Researcher: How does an antibody grip a surface where acidic, basic and hydrophobic side chains lie close together? Our target is a bacterial SnoaL-like domain-containing protein.

Target sequence: MDIKAYWQAVLRQDTPAIREYFWEDAYICWHNTDERFTVEEFIRANCEYPGQWDGEVKRLVQDGDQIAVAVRVWTEDGASSFHAVSFLTVRQGKICAIDEYWGEDGEPPQWRKEKQIGTPIGAGYGDEK

Starting Fv: VH: QVQLQESGPGLVKPSETLSLTCTVSGFSVSKYDLHWVRQAPGKGLEWLGVIDLDGNTEYNTPFTSRLTISVDTSKNQFSLKLSSVTAADTAVYYCARSRLTYLDHWGQGTLVTVSS VL: EIVLTQSPDFQSVTPKEKVTITCRASQSVTSAFHWYQQKPDQSPKLLIKHADRLHSGIPSRFSGSGSGTDFTLTINSLEAEDAATYYCQQGHNNPWTFGQGTKLEIK

A model of the two together, with the target as the first chain:
């Protein structure tokens, strides 16, 4: 299974393409909002969401039928940006389960800035956030 | 300022190994999928292969026995080795970076000629 | 392997004309389909991503359309600087493949 092509389909909000990646009885959980979806519910949640999206894979680990992927996604106009981590179970090239965690990109809380805890991830030469 | 720059010998003898290095700046080689593409004189683009951010490689079918793509994170470089070259391997070689399914930044290319 | 076939191979065009280049995939690539421009003696440059999205910094006279197997690149009012070879590319399946190219020359 090509995880980059799957995320391409998700971000392009391509309903027929997304459906082809899943077993019909697969399920998707968004743990940050305590929601479980059927495939058709997931497609609606993803494809009815407003905006023109693009993204990139930040980390990928594959081990047998298990895939863990971290992505950064954003709207083309720059108004929204998220990081997500997905754990996918795949059988015979199709997804049967996803456990997924979303976080909206934002600034560190003021209390950490005031205490000078941490530095920007991209502060180093040669990296992007 | 994302930049990629190919370097290596411009002339390689038949049967030897073609070896190229891509030096990158503006991003870490460990965070992106990295590709090699070549273009024979007067011809189209040919995808050679990729090393993904997890270190896994995929090579185009004709090259599976001859091609090695590798990364050196300490130097922020990645490389191509193509063994047992012939005149048919004469081409401009490009390194490139991808986002999802497209190549968003390309090096300037380097011509490698295979000749005795 | 997914074969991408461009049409035409070559076209001599007059400035300010509308130009259409097509690309057909041997099987569906969804919208994992992109266009590149390569000017003489230069590396390719991303032009259109995801079939129909203009890449940052590319002039609005360029546009893309299509999904699945049939894709079109349009230049609405050709300028002299658009003389180049144009390539389609799919990233739906490995190996990634390019079309054979379409060369545009200014008449």
């Amino acid at each position: 299974m090509d995880i980059k092509a799957y995320w391409q389909a998700v971000l392009r909000q391509d309903t027929p393409a997304i459906r082809e990646y899943f077993w019909e009885d697969a399920y998707i959980c968004w743990h940050n909002t305590d929601e479980r979806f059927t495939v058709e519910e997931f497609i609606r949640a993803n494809c009815e969401y407003p905006g023109q999206w693009d993204g990139e894979v930040k980390r990928l680990v594959q081990d047998g039928d298990q895939i863990a992927v971290a992505v950064r996604v954003w709207t083309e106009d720059g108004a929204s940006s998220f990081h997500a981590v997905s754990f996918l179970t795949v059988r015979q090239g199709k997804i049967c389960a996803i456990d997924e965690y979303w976080g909206e990109d934002g600034e560190p809380p003021q209390w950490r800035k005031e205490k000078q805890i941490g530095t920007p991830i991209g502060a180093g030469y040669g990296d992007e956030k | 300022q994302v930049q990629l720059q190919e370097s290596g010998p411009g002339l390689v003898k038949p049967s030897e190994t073609l070896s190229l290095t891509c030096t990158v700046s503006g991003f870490s080689v460990s965070k992106y999928d990295l590709h090699w593409v070549r273009q024979a004189p007067g011809k189209g683009l040919e995808w050679l292969g990729v090393i993904d951010l997890d270190g896994n490689t995929e090579y185009n079918t004709p090259f599976t026995s001859r091609l090695t793509i590798s990364v050196d994170t300490s130097k922020n470089q990645f490389s191509l080795k193509l063994s047992s070259v012939t005149a048919a391997d004469t081409a401009v070689y490009y390194c490139a970076r991808s986002r999802l399914t497209y190549l968003d930044h390309w090096g300037q290319g380097t011509l490698v000629t295979v000749s005795s | 392997e997914i074969v991408l076939t461009q049409s035409p191979d070559f076209q001599s065009v007059t400035p300010k004309e509308k130009v259409t280049i097509t690309c057909r995939a041997s099987q569906s690539v969804t919208s994992a389909f992109h266009w590149y421009q390569q000017k003489p003696d230069q590396s390719p440059k991303l032009l259109i991503k995801h079939a129909d999205r203009l890449h940052s910094g590319i002039p609005s006279r360029f546009s893309g359309s299509g999904s699945g197997t049939d894709f079109t690149l349009t230049i609405n009012s050709l300028e002299a600087e658009d003389a180049a070879t144009y390539y389609c590319q799919q990233g739906h399946n490995n190996p990634w493949t390019f079309g054979q190219g379409t060369k545009l020359e200014i008449k």

Modeller: All the structures and binding effects here are predictions, not experimental findings. HC and LC mark the binder's heavy and light chains, each numbered sequentially; unprefixed residues are the target's.

Researcher: HC Tyr32 hydrogen-bonds to Glu56, and LC framework Lys49 salt-bridges target Asp54 and Glu76. What happens if we go with HC tyrosine 32 to aspartate plus LC lysine 49 to asparagine?

Modeller: Predicted binding gets weaker. HC Asp32 puts negative charge beside Glu56, while LC Asn49 trades both bridges for a hydrogen bond to Arg12. Either edit could be responsible.

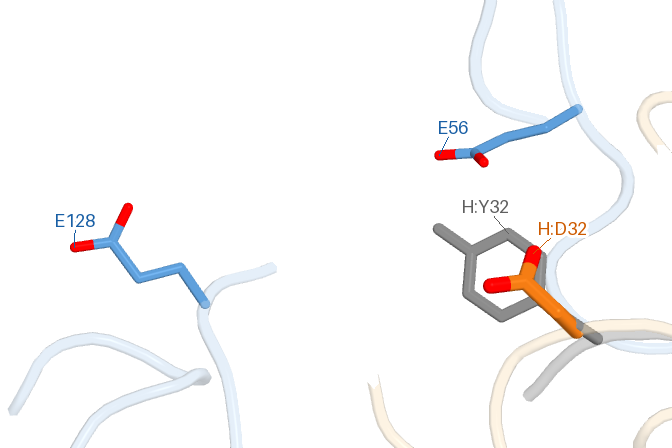
HC tyrosine 32 to aspartate, with the old side chain gray, the new orange, and target Glu56 and Glu128 blue. Dashes in these pictures mark polar contacts in a single prediction; a bond that most other predictions lack is treated as absent in the text.

Researcher: True or false: LC lysine 49 to glutamate, beside those same two acids, changes binding very little.

Modeller: False; predicted binding deteriorates. The glutamate pairs with Arg12 instead, which apparently cannot replace the lysine's two bridges.

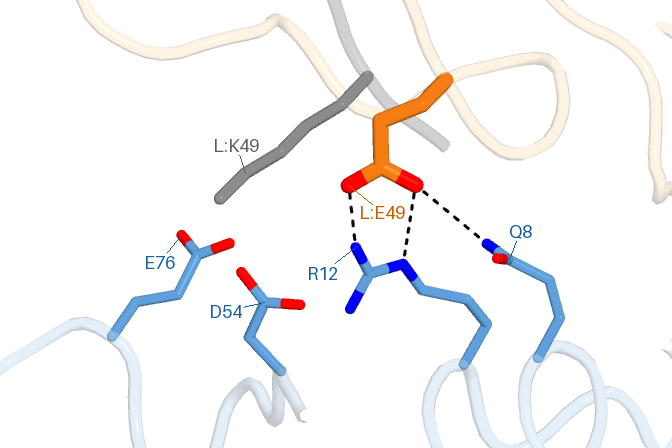
LC lysine 49 to glutamate, with target Arg12, Asp54 and Glu76.

Researcher: In CDR-H3, HC Arg99 salt-bridges Glu56 and rests against Trp74. Is HC arginine 99 to tryptophan expected to enhance or reduce affinity?

Modeller: It is expected to reduce it greatly. This mutant cannot be placed reliably on the target, so blaming the missing charge is only an inference.

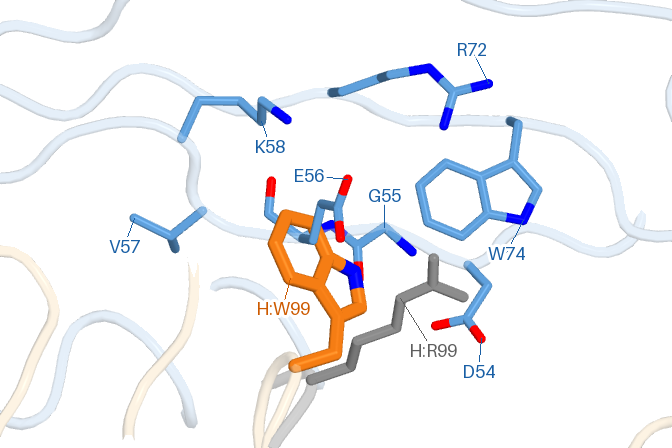
HC arginine 99 to tryptophan, overlaid on the earlier pose, with target Glu56 and Trp74.

Researcher: Next door, HC Leu100 lies against Gly55. Does HC leucine 100 to tryptophan make it bind better?

Modeller: No, it is predicted to bind far worse. No dependable arrangement emerges; the indole may be too bulky this close to the target's strand.

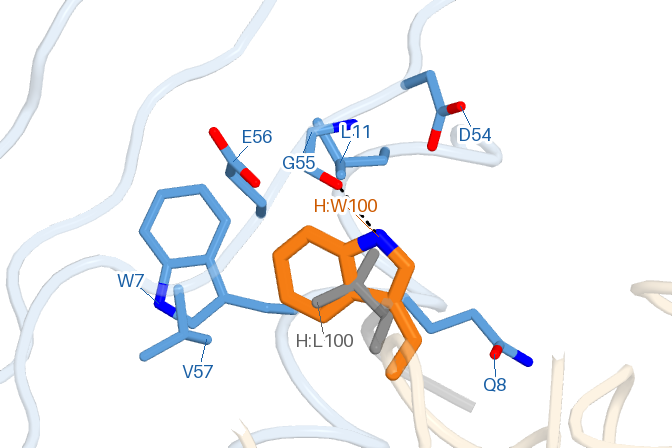
HC leucine 100 to tryptophan, with target Trp7, Gln8 and Gly55.

Researcher: HC Ser28 in CDR-H1 has no lasting contact, and LC His92 in CDR-L3 grazes Asp2, Ala5 and Tyr21. Predict the consequence of HC serine 28 to glycine with LC histidine 92 to phenylalanine.

Modeller: Probably stronger engagement, and both enter the working design. The glycine brushes Tyr125 and the phenylalanine keeps the same faint contacts, which neither explains the gain nor singles out an edit.

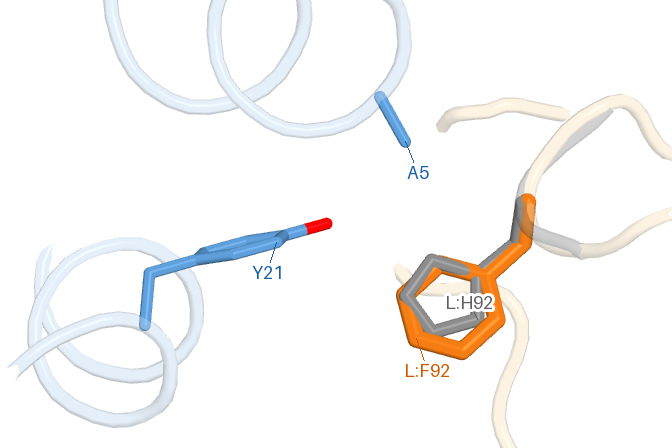
LC histidine 92 to phenylalanine, with target Ala5 and Tyr21.

Researcher: At that lightly touching position, what happens with LC phenylalanine 92 to lysine?

Modeller: Predicted binding improves, so the lysine stays. It skims the same residues, while HC Thr101 gains contact with Ala5 and LC Ser31 hydrogen-bonds to Asp14. Positive charge may suit nearby Asp2 and Glu20.

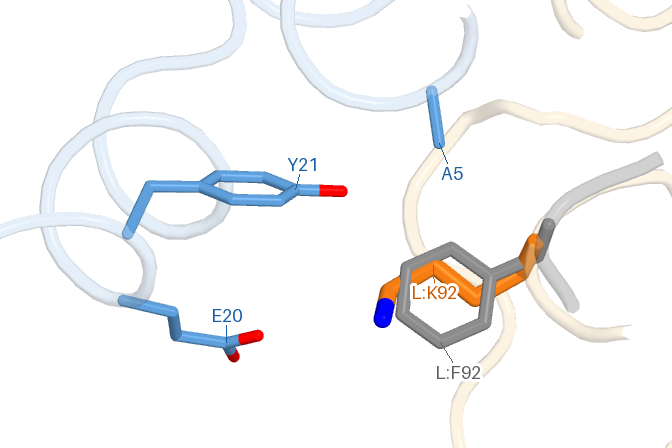
LC phenylalanine 92 to lysine, with target Ala5, Glu20 and Tyr21.

Researcher: HC Thr101 in CDR-H3 now nestles against Ala5 and Gln8. True or false: HC threonine 101 to asparagine changes little.

Modeller: False; modelled binding deteriorates sharply. Asparagine keeps Gln8 but loses Ala5, suggesting that threonine's branched shape and methyl group fit this helix better.

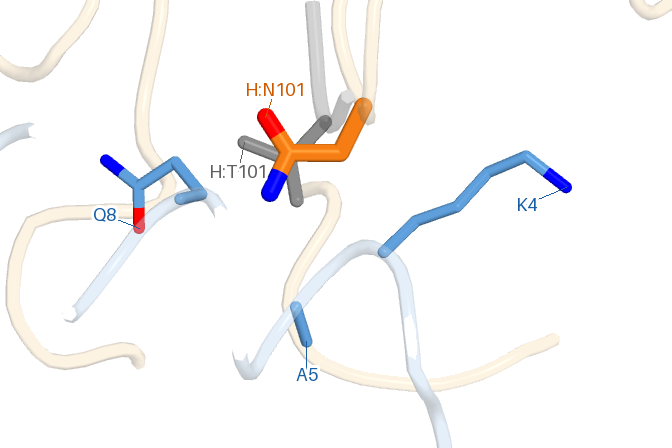
HC threonine 101 to asparagine, with target Ala5 and Gln8.

Researcher: LC Arg53 in CDR-L2, though near positive Arg12, salt-bridges Glu76, contacts Gln52 and hydrogen-bonds to the Trp53 backbone. Should LC arginine 53 to valine enhance or reduce affinity?

Modeller: A large reduction is expected. Valine merely leans on Glu76, and probably lacks the reach and polarity this patch needs.

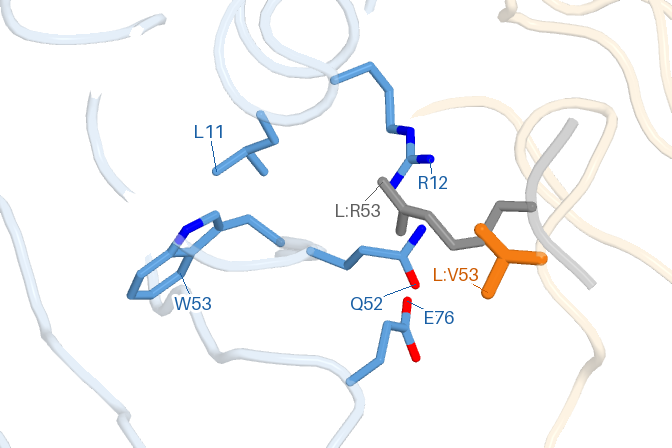
LC arginine 53 to valine, with target Gln52, Trp53 and Glu76.

Researcher: HC Asp54 in CDR-H2 grazes Leu60 and Val61, and HC Arg99 still pairs with Glu56. Does HC aspartate 54 to glycine with HC arginine 99 to glutamate help?

Modeller: No, predicted binding is far worse. The glycine hardly reaches Leu60, and HC Glu99 faces Glu56. Repulsion is a plausible cause, though this mutant doesn't isolate it.

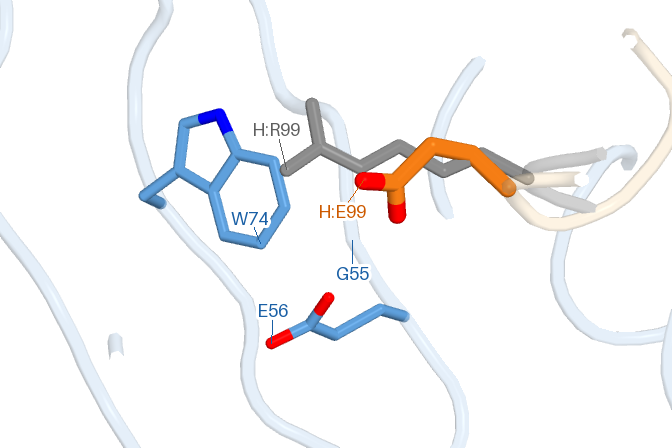
HC arginine 99 to glutamate, with target Glu56 and Trp74.

Researcher: HC Leu100 now contacts Trp7, Gln8 and Gly55, while HC Asp54 remains peripheral. Predict the consequence of HC aspartate 54 to asparagine with HC leucine 100 to phenylalanine.

Modeller: Probably much weaker engagement. The asparagine hydrogen-bonds to the Leu60 backbone and the ring touches more residues, including Leu11 and Val57, but HC Arg99 switches from Glu56 to target Asp54. The ring may displace its neighbours, although either edit could contribute.

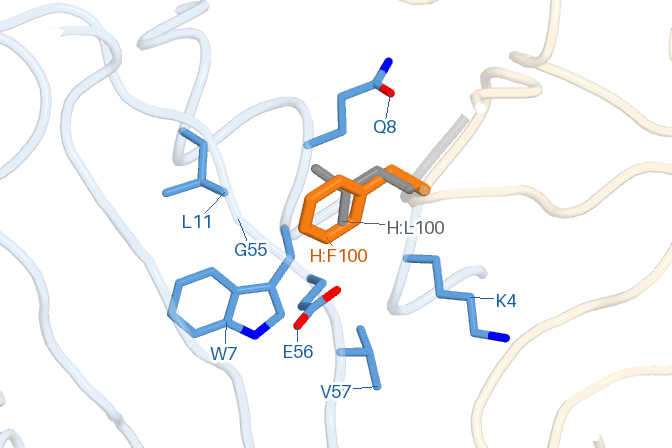
HC leucine 100 to phenylalanine, with target Trp7, Leu11 and Val57.

Researcher: Returning to the arginine that holds Glu76 and the Trp53 backbone, what happens with LC arginine 53 to asparagine?

Modeller: Computed binding gets much weaker. Asparagine manages only a hydrogen bond to Glu76. Taken with valine, this suggests that length and charge matter beyond polarity alone.

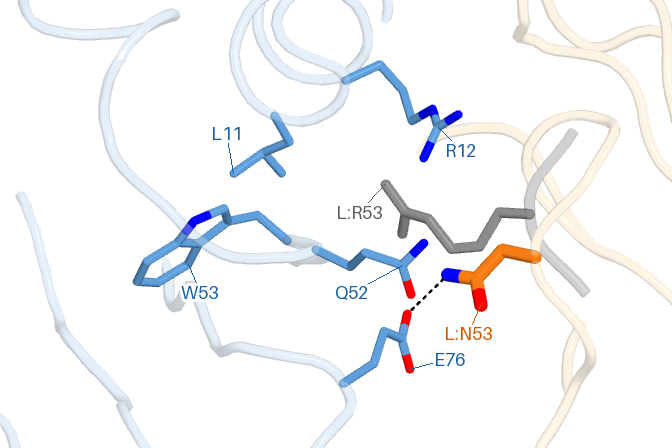
LC arginine 53 to asparagine, with target Trp53 and Glu76.

Researcher: True or false: HC aspartate 54 to leucine, where the acid only skims Leu60 and Val61, changes little.

Modeller: False; predicted binding improves, and the working design takes the edit. The new leucine settles against Leu60, as does HC Leu53. A hydrophobic partner likely suits that spot better than a carboxylate.

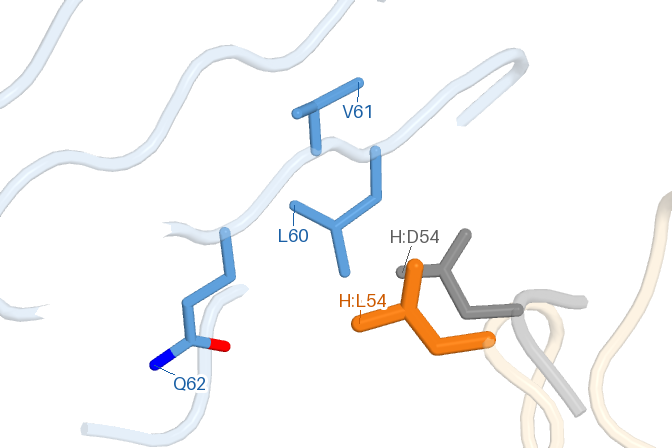
HC aspartate 54 to leucine, with target Leu60 and Val61.

Researcher: LC Lys49 still bridges target Asp54 and Glu76. Is LC lysine 49 to asparagine, alone, expected to enhance or reduce affinity?

Modeller: It is expected to reduce it severely. Asparagine makes no stable contact, and HC Arg99 again shifts its bridge from Glu56 to target Asp54. The lysine seems to organize this charge network.

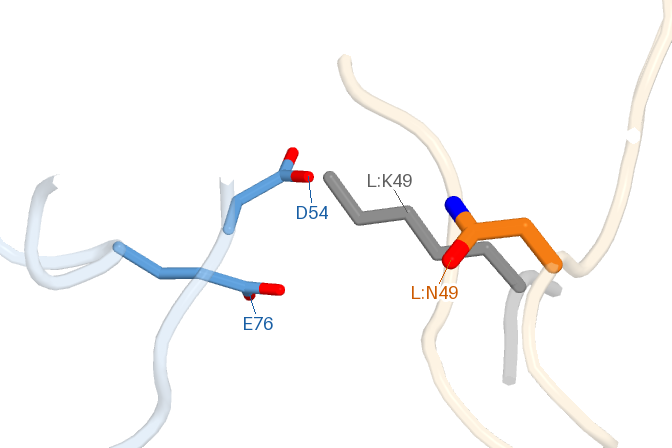
LC lysine 49 to asparagine, with target Asp54 and Glu76.

Researcher: LC Ser31 in CDR-L1 hydrogen-bonds to Gln8 and Asp14 through backbone and side chain. Does LC serine 31 to histidine improve binding?

Modeller: No, predicted binding stays about the same, and serine remains. Histidine keeps the backbone bonds and swaps a side-chain bond from Gln8 to Arg12, apparently an even trade.

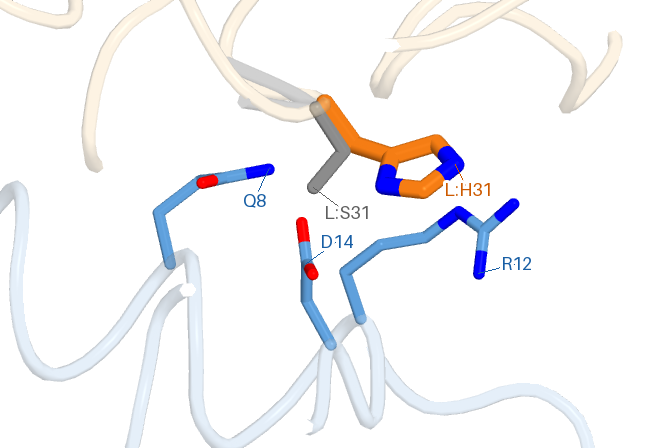
LC serine 31 to histidine, with target Gln8, Arg12 and Asp14.

Researcher: Which design is best overall?

Modeller: The one carrying HC Gly28, HC Leu54 and LC Lys92, predicted to bind far better than the start. In its confidently modelled interface, that lysine salt-bridges Glu20.

Final Fv: VH: QVQLQESGPGLVKPSETLSLTCTVSGFGVSKYDLHWVRQAPGKGLEWLGVIDLLGNTEYNTPFTSRLTISVDTSKNQFSLKLSSVTAADTAVYYCARSRLTYLDHWGQGTLVTVSS VL: EIVLTQSPDFQSVTPKEKVTITCRASQSVTSAFHWYQQKPDQSPKLLIKHADRLHSGIPSRFSGSGSGTDFTLTINSLEAEDAATYYCQQGKNNPWTFGQGTKLEIK

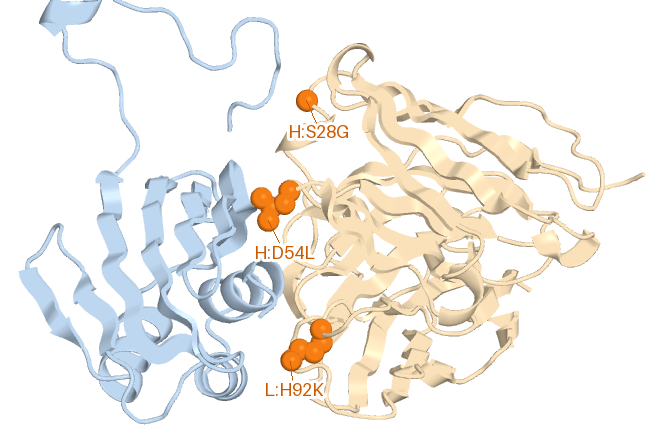
The final complex, target pale blue and binder pale orange, with side chains that differ from the start as orange spheres.

Researcher: So what does this target want from a binder?

Modeller: The predictions favor long, positive side chains facing its acids: HC Arg99 at Glu56, LC Lys49 at target Asp54 and Glu76, LC Arg53 nearby at the Trp53 backbone, and LC Lys92 at Glu20. They also favor compact packing from HC Leu100 and HC Thr101 against the helix around Gln8, and hydrophobic HC Leu54 against Leu60. LC position 31 accepts serine or histidine. They argue against removing those positive charges, placing acids beside Glu56, or putting bulky rings at HC positions 99 and 100.